Mutating a minibinder against a bacterial GntR family transcriptional regulator

Target, a GntR family transcriptional regulator: MAALDSKSVQEIVEIRAALETLALTFAAPRLNAACFERIERALVAGDQAQTMTEWEQANRTFHRELVAPCAMPRLLSMLDDLQLANSRIIFSATRSAGWRPGSSLAHWKIFDALKKREFGKATTLLQAHIRGLERATGTGEADH

Starting binder: SMKRLIQRLKTDKGNEYELETYLEDDKIYVIFRNLTSGKEKSKEFDIDKDAEDIVFEVRKIMISMVDGLSRKTSYKVFKIANGLLDWIEELQQ

All structures and effects described here come from comparing computed models, and none from measurement.

Variant 1. V55I, I63V and R71K. In the binder's first helix, Val55 grazes target Leu105 and Ile63 rests on target Asp47. Arg71, in the second helix, lies over the target's Val44 and forms salt bridges with its Glu37 and Glu40, close to the like-charged Arg41. With these mutations, the predicted association deteriorates. Lys71 keeps only the Glu37 bridge, Val63 hardly reaches Asp47, and Ile55 adds no contact despite its extra bulk. Any of them could be responsible.

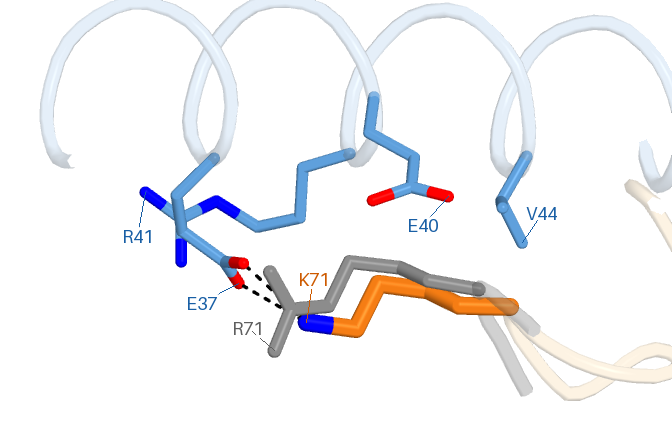
R71K beside target Glu37, Glu40, Arg41 and Val44, with the old side chain gray, the new one orange and the target's residues blue. Each close-up shows one of several predicted models, with close polar atoms joined by dashes; the text counts only contacts that most of the models share.

Variant 2. R71E and N82A, again on the starting binder. Arg71 pairs with the target's two glutamates, while Asn82, further along the second helix, brushes target Leu105 and Lys109. My prediction is that the pair weakens binding. Glu71 loses both bridges and puts a negative charge beside target Glu40, so repulsion is a plausible cause. Ala82 just reaches Leu105.

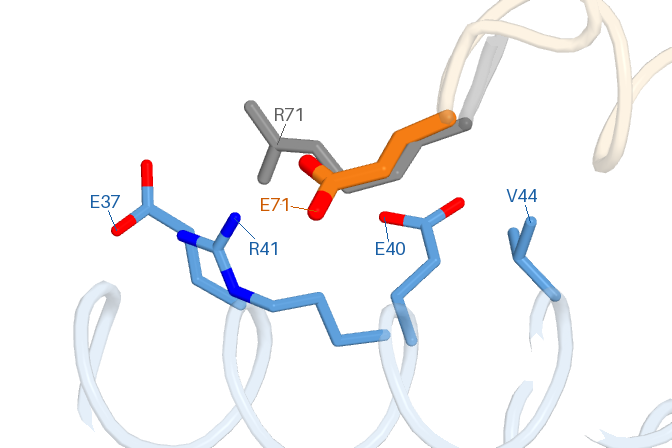
R71E with target Glu37, Glu40, Arg41 and Val44.

Variant 3. M2P and R71G. Binder Met2 sits in a loop with no lasting target contact, and Arg71 covers target Glu37, Glu40 and Val44. In this variant, the modelled bond with the target is about as strong as in the working design, which stays unchanged. Pro2 also stays clear, and Gly71 only skims target Glu40, Val44 and Trp108. The salt bridges appear dispensable, perhaps because exposed ion pairs gain little over contact with water.

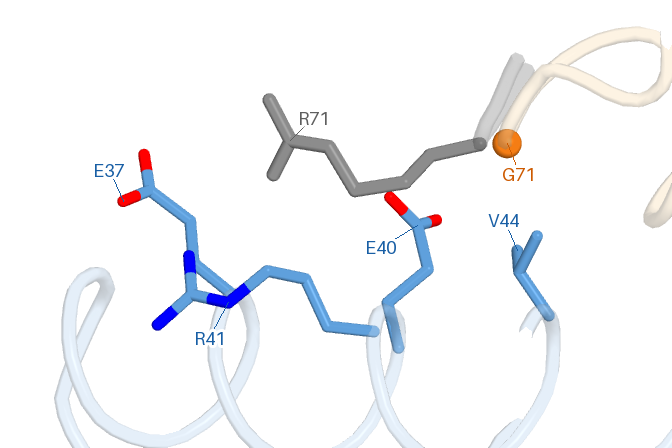
R71G and the target's Glu37, Glu40, Arg41 and Val44.

Variant 4. Y75F and L85E, both in the second helix. Tyr75 lies against target Trp108, Phe111 and Asp112, hydrogen bonding to the last, while Leu85 lightly touches target Leu105 and Lys109. Introduced into the binder, these mutations leave predicted affinity roughly conserved, and neither is kept. Phe75, lacking the hydroxyl, holds only Trp108, while Glu85 gains a salt bridge to Lys109. The gain may offset the loss, or both may be small.

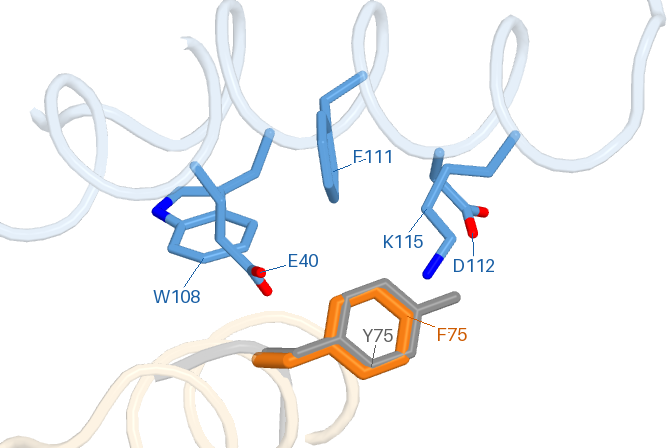
Y75F near target Glu40, Trp108, Phe111, Asp112 and Lys115.

Variant 5. F56E, R59H and L69Y. In the first helix, Phe56 leans on target Pro101, and Arg59 forms a salt bridge with target Asp47 and a hydrogen bond with target Ser104. Leu69, in a binder loop, meets target Asp47 and Gln48. Under these mutations, the interface is expected to become stronger, and this is now the working design. Tyr69 keeps the leucine's contacts and adds a hydrogen bond to Asp47, while Glu56 and His59 touch the target only lightly. Elsewhere, binder Glu52 pairs with target Lys109 and binder Val55 settles onto target Leu105. Tyrosine may suit a polar patch better than leucine, but the credit belongs to the set.

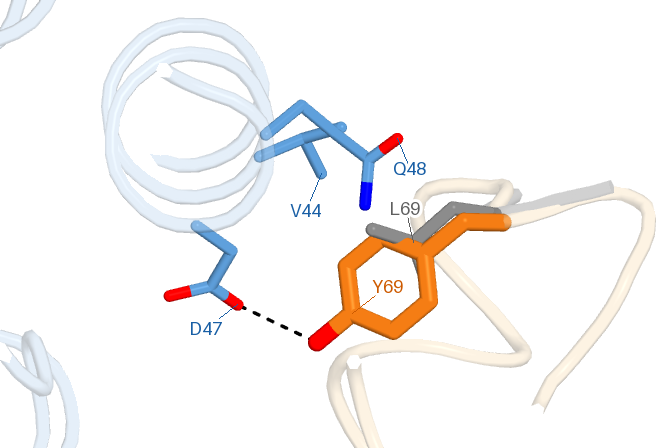
L69Y alongside target Val44, Asp47 and Gln48.

Variant 6. E56Y and F78M. Glu56 grazes target Ser103 and Leu105. Phe78, in the second helix, spreads its ring across the target helix bearing Trp108, Lys109 and Asp112. Evaluated together, these mutations give a binder predicted to bind far more weakly than the working design. No reliable bound arrangement emerges, so contacts cannot explain the drop, though flexible methionine may be a poor substitute for a flat ring.

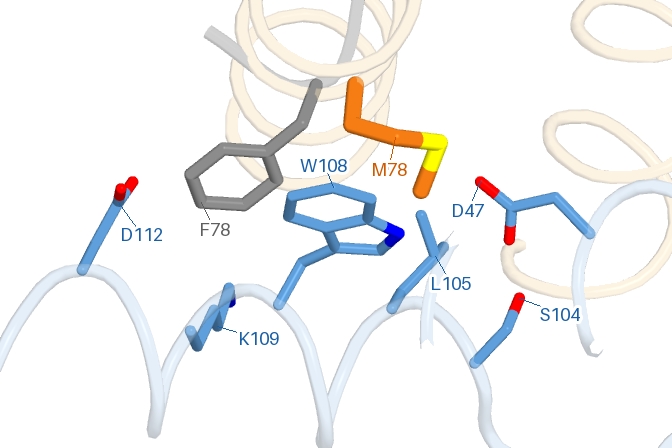
F78M with target Asp47, Ser104, Leu105, Trp108, Lys109 and Asp112.

Variant 7. E56Q and N82V. Glu56 lies at the edge of target Ser103 and Leu105, and in the working design Asn82 rests against target Lys109. With this pair, the computed association seems to deteriorate. Gln56 skims the target loop from Pro101 to Ser103, and Val82 makes no lasting contact. Binder Lys60 moves onto target Pro101, while binder Arg71 leaves target Val44. Losing either the charge at 56 or the contact at 82 could account for it.

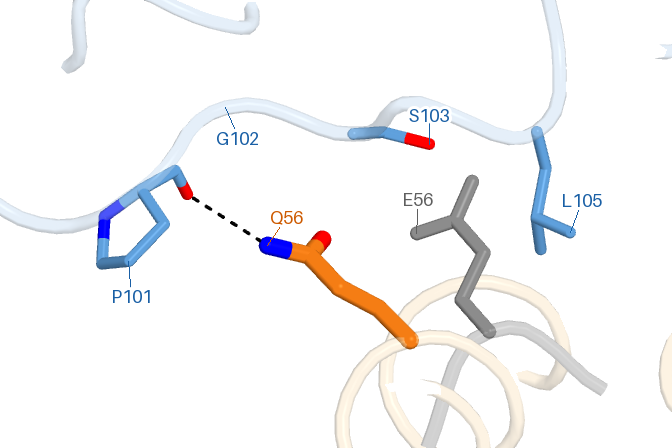
E56Q by target Pro101, Gly102, Ser103 and Leu105.

Variant 8. K60L, Y69H and S74I. Lys60, in the first helix, brushes target Pro101. Tyr69 hydrogen bonds to target Asp47, and Ser74, in the second helix, sits against target Trp108. My prediction is that these mutations weaken binding greatly. Leu60 meets target Gly102 and Ser103, His69 bonds to the Asp47 backbone and to Gln48, and Ile74 reaches Val44 and Asp47 as well as Trp108. However, binder Tyr75 loses its packing against target Phe111 and Asp112. The branched isoleucine may be wedging the helices apart.

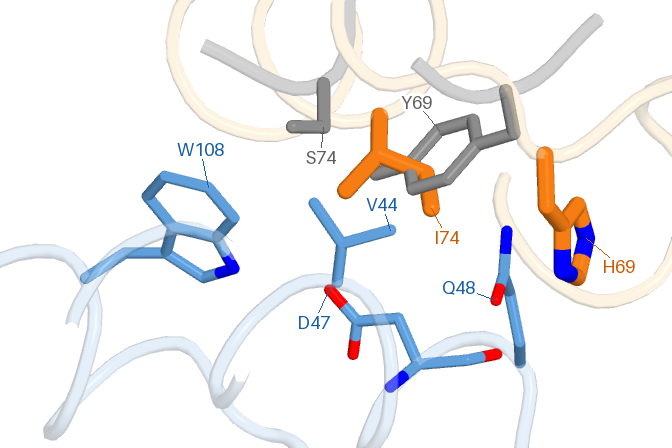
Y69H and S74I among target Val44, Asp47, Gln48 and Trp108.

Variant 9. M2P, E56K and I63V. Met2 has no regular partner, Glu56 grazes target Ser103 and Leu105, and Ile63 rests on target Asp47. In this variant, the predicted bond is weaker than in the working design. Pro2 remains free and Val63 keeps Asp47. Lys56 meets Ser103 and pairs with Asp143 near the target's C-terminus, while binder Lys60 bonds to the target's Pro101 backbone. These gains don't explain the loss, though I suspect the charge reversal at 56.

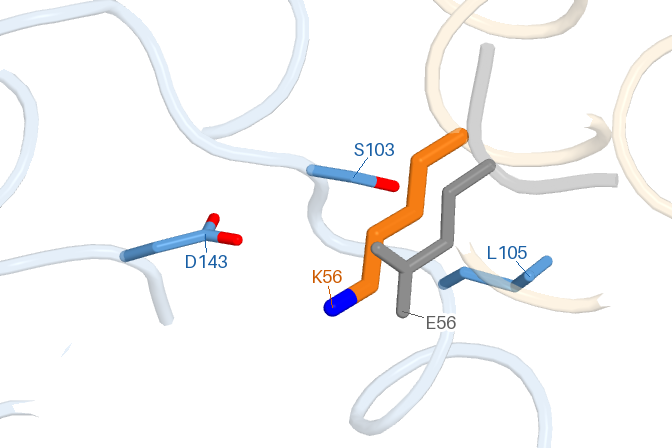
E56K with target Ser103, Leu105 and Asp143.

Variant 10. V55A and S74A. Val55 presses against target Leu105, and Ser74 against target Trp108. Introduced into the binder, the two alanines give an improved predicted affinity, and both join the working design. Ala55 only brushes Leu105, Ala74 stays on Trp108, and binder Glu56 gains a hydrogen bond to the Leu105 backbone. Less bulk at 55 may let the glutamate approach the start of that target helix, where free backbone NH groups welcome a negative charge. Alanine also favors helix and suits a tryptophan face, so either mutation could contribute.

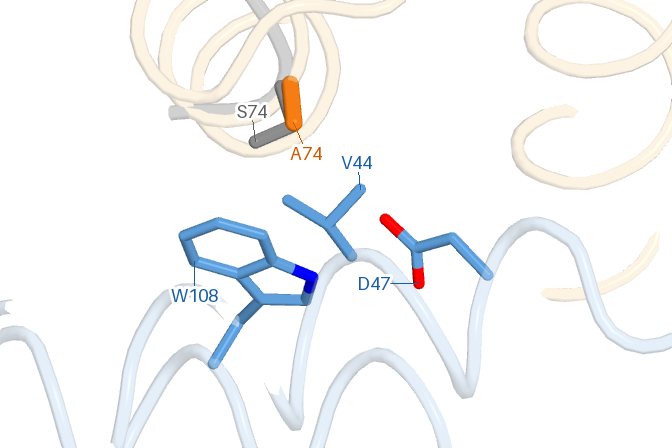
S74A next to target Val44, Asp47 and Trp108.

Variant 11. R71S, A74S and F78Y, all in the second helix. Arg71 bridges to target Glu37 and Glu40, Ala74 touches target Trp108, and Phe78 covers target Trp108, Lys109 and Asp112. Under these mutations, the interface is expected to become weaker. Ser71 retains only Glu40, Ser74 stays on Trp108, and Tyr78 adds Leu105 and a hydrogen bond to Asp112. Since glycine was tolerated at 71, the cost may lie in shedding water from the new hydroxyls at 74 and 78.

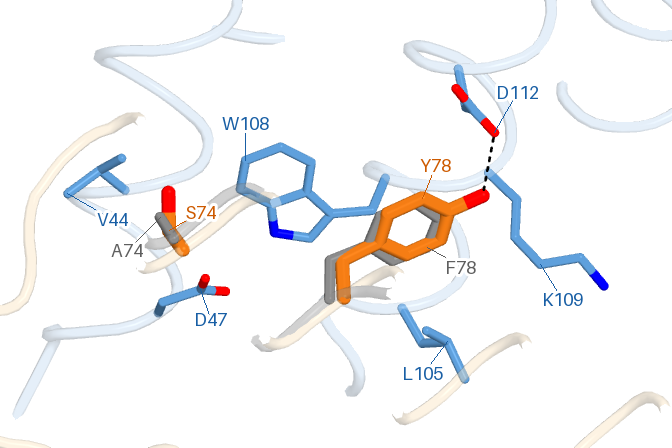
F78Y and A74S with target Val44, Asp47, Leu105, Trp108, Lys109 and Asp112.

Variant 12. R71E, Y75R and F78K. Arg71 faces the target's glutamates, while Tyr75 and Phe78 both lie against its Trp108 and Asp112. Evaluated as a set, these give a binder predicted to bind more weakly than the working design. Arg75 pairs with target Glu40 and Lys78 with Asp112, both still touching Trp108, but Glu71 sits near the like-charged Glu40. The new ion pairs apparently cannot make up for that repulsion and the missing rings.

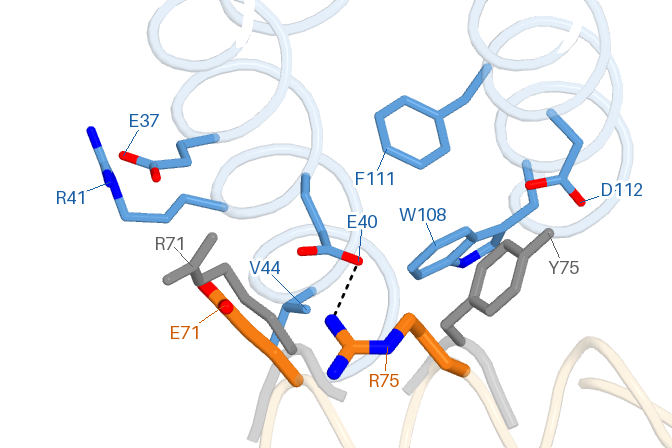
R71E and Y75R around target Glu37, Glu40, Arg41, Val44, Trp108, Phe111 and Asp112.

Variant 13. I63V and R71M. Ile63 rests on target Asp47, and Arg71 stretches over target Val44, Glu37 and Glu40. With these mutations, the modelled association seems to hold, and the working design stays as it is. Val63 keeps Asp47, and Met71 lies along Glu37, Glu40, Arg41 and Val44 without salt bridges. A neutral chain may give up attraction to the glutamates while escaping repulsion from Arg41.

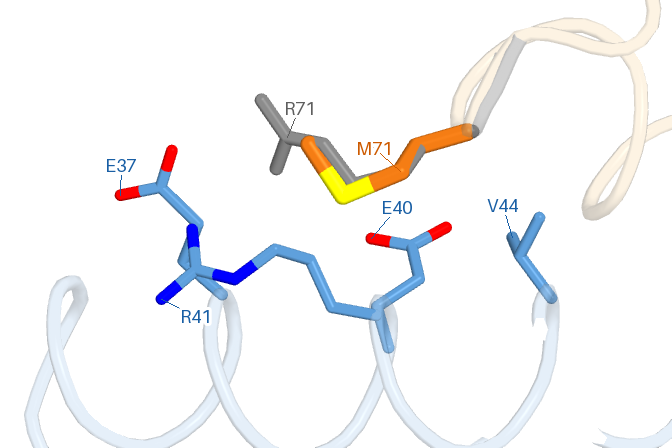
R71M against target Glu37, Glu40, Arg41 and Val44.

Variant 14. E56Q and A74W. Glu56 now hydrogen bonds to the backbone of target Ser104 and Leu105, and Ala74 sits against target Trp108. My prediction is that the pair weakens binding. Gln56 touches Ser103 and Leu105 without those bonds. Trp74 spreads to target Val44, Asp47 and Gln48, while binder Tyr69 loses Val44 and Asp47, suggesting that the large ring displaces it. New contacts from binder His59 and Lys60 to the target loop around Ser103 evidently don't compensate.

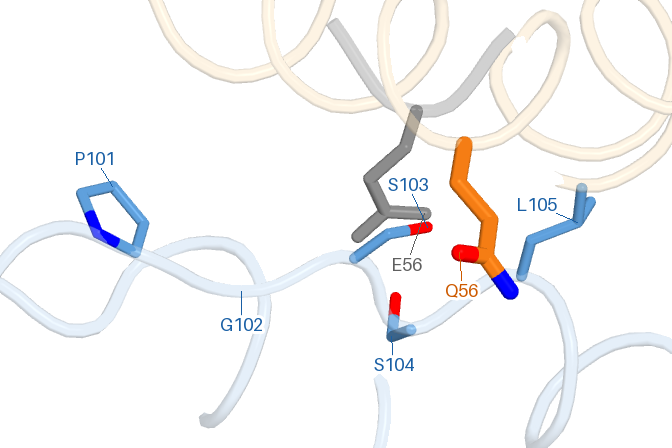
E56Q near target Pro101, Gly102, Ser103, Ser104 and Leu105.

Variant 15. E56S, Y75F and F78I. Glu56 holds the target backbone at Ser104 and Leu105, Tyr75 bonds to target Asp112, and Phe78 covers target Trp108, Lys109 and Asp112. In this variant, the predicted bond is much weaker than in the working design. Ser56 hardly reaches the target, Phe75 has no lasting contact, and Ile78 meets only Leu105 and Trp108. Binder Arg71 also leaves target Val44. Y75F was tolerated in other company, so the drop probably depends on loosening several anchors together.

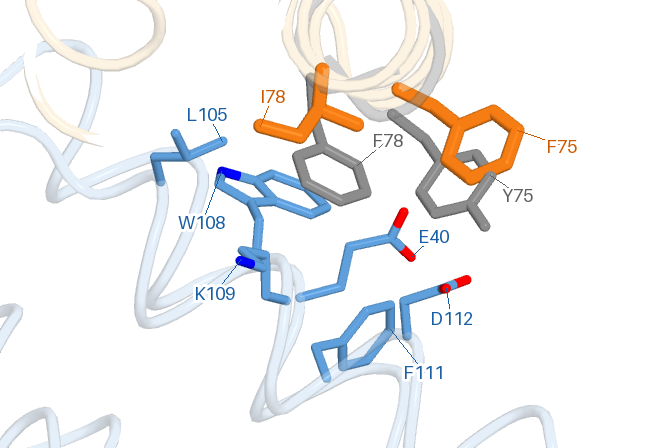
Y75F and F78I with target Glu40, Leu105, Trp108, Lys109, Phe111 and Asp112.

Variant 16. Y69T, Y75W and A81M. Tyr69 covers target Val44, Asp47 and Gln48, Tyr75 bonds to target Asp112, and Ala81, in the second helix, touches target Leu105. Introduced into the binder, these mutations leave predicted affinity severely compromised. Thr69 bonds to Gln48 alone. Trp75 contacts target Trp108, Phe111 and Lys115 but bonds to Glu40 instead of Asp112, and Met81 stays on Leu105. Binder Glu56 loses its bond to the Leu105 backbone and binder Arg71 leaves Val44, suggesting a shift across the whole interface.

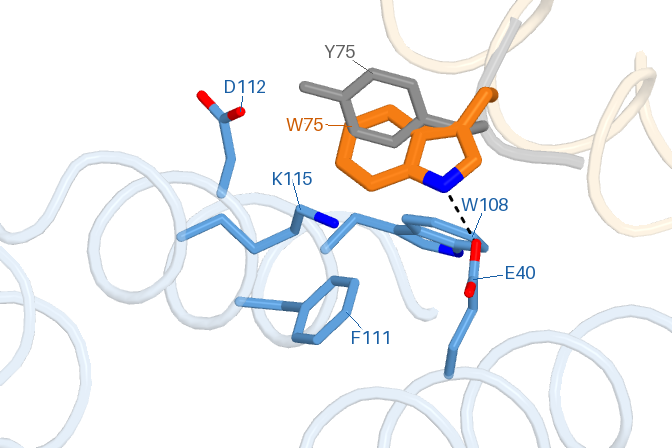
Y75W among target Glu40, Trp108, Phe111, Asp112 and Lys115.

Variant 17. A55I, E56S and H59Y, all in the first helix. Ala55 grazes target Leu105, Glu56 bonds to the target backbone there, and His59 leans on the same leucine. Under these mutations, the interface is expected to become weaker. Ile55 presses on Leu105 and Tyr59 hydrogen bonds to target Asp47 and Trp108, but Ser56 loses the backbone bonds. That loss, perhaps with crowding near Leu105, seems to outweigh the added contacts.

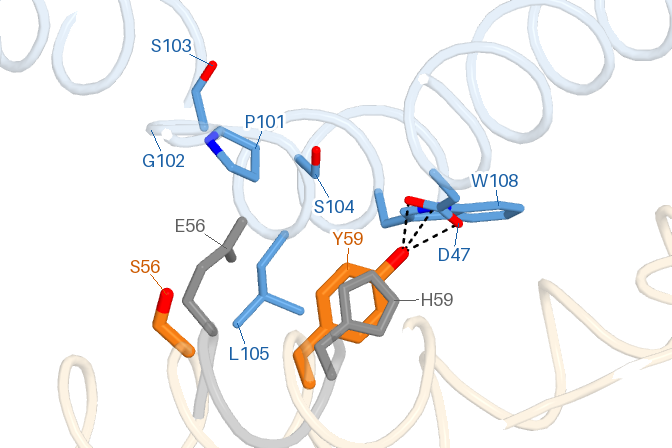
H59Y and E56S with target Asp47, Pro101, Gly102, Ser103, Ser104, Leu105 and Trp108.

The best design overall is variant 10, carrying V55A, F56E, R59H, L69Y and S74A. It is predicted to bind far better than the starting binder, with a confidently modelled interface.

Final binder: SMKRLIQRLKTDKGNEYELETYLEDDKIYVIFRNLTSGKEKSKEFDIDKDAEDIAEEVHKIMISMVDGYSRKTAYKVFKIANGLLDWIEELQQ

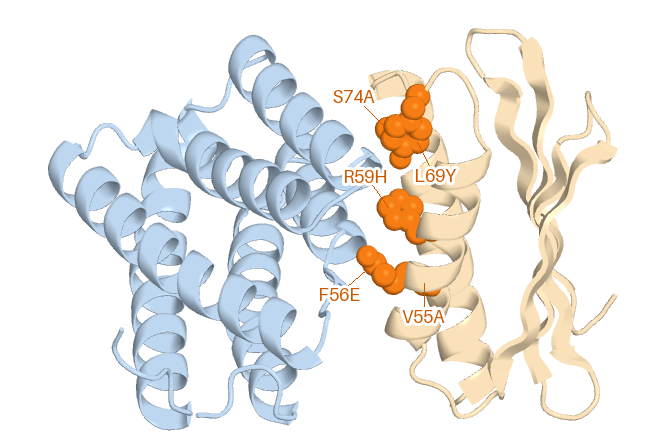
The final complex, with the target pale blue, the binder pale orange and the side chains that differ from the start as orange spheres.

No mutation was tested alone, so what this target wants is inferred from combinations. On the binder's first helix, the predictions favor glutamate at 56, bonding to the backbone of target Ser104 and Leu105, since every variant that replaced it lost ground. They favor a small residue at 55 beside it, with His59 resting on the target leucine. In the binder loop, they favor tyrosine at 69, which covers target Val44 and Gln48 and bonds to Asp47.

Around target Trp108, the predictions favor alanine at binder position 74, phenylalanine at 78 and tyrosine at 75, although phenylalanine at 75 was tolerated once. Binder position 63 can take isoleucine or valine. Position 71 is less demanding than its salt bridges suggest: variants with glycine or methionine held level, though those with lysine, serine or glutamate fell back.

The predictions argue against a negative charge facing target Glu40, bulk at binder positions 55 and 74, and giving up the rings at 69 and 78, even when the replacements bring new hydrogen bonds or salt bridges.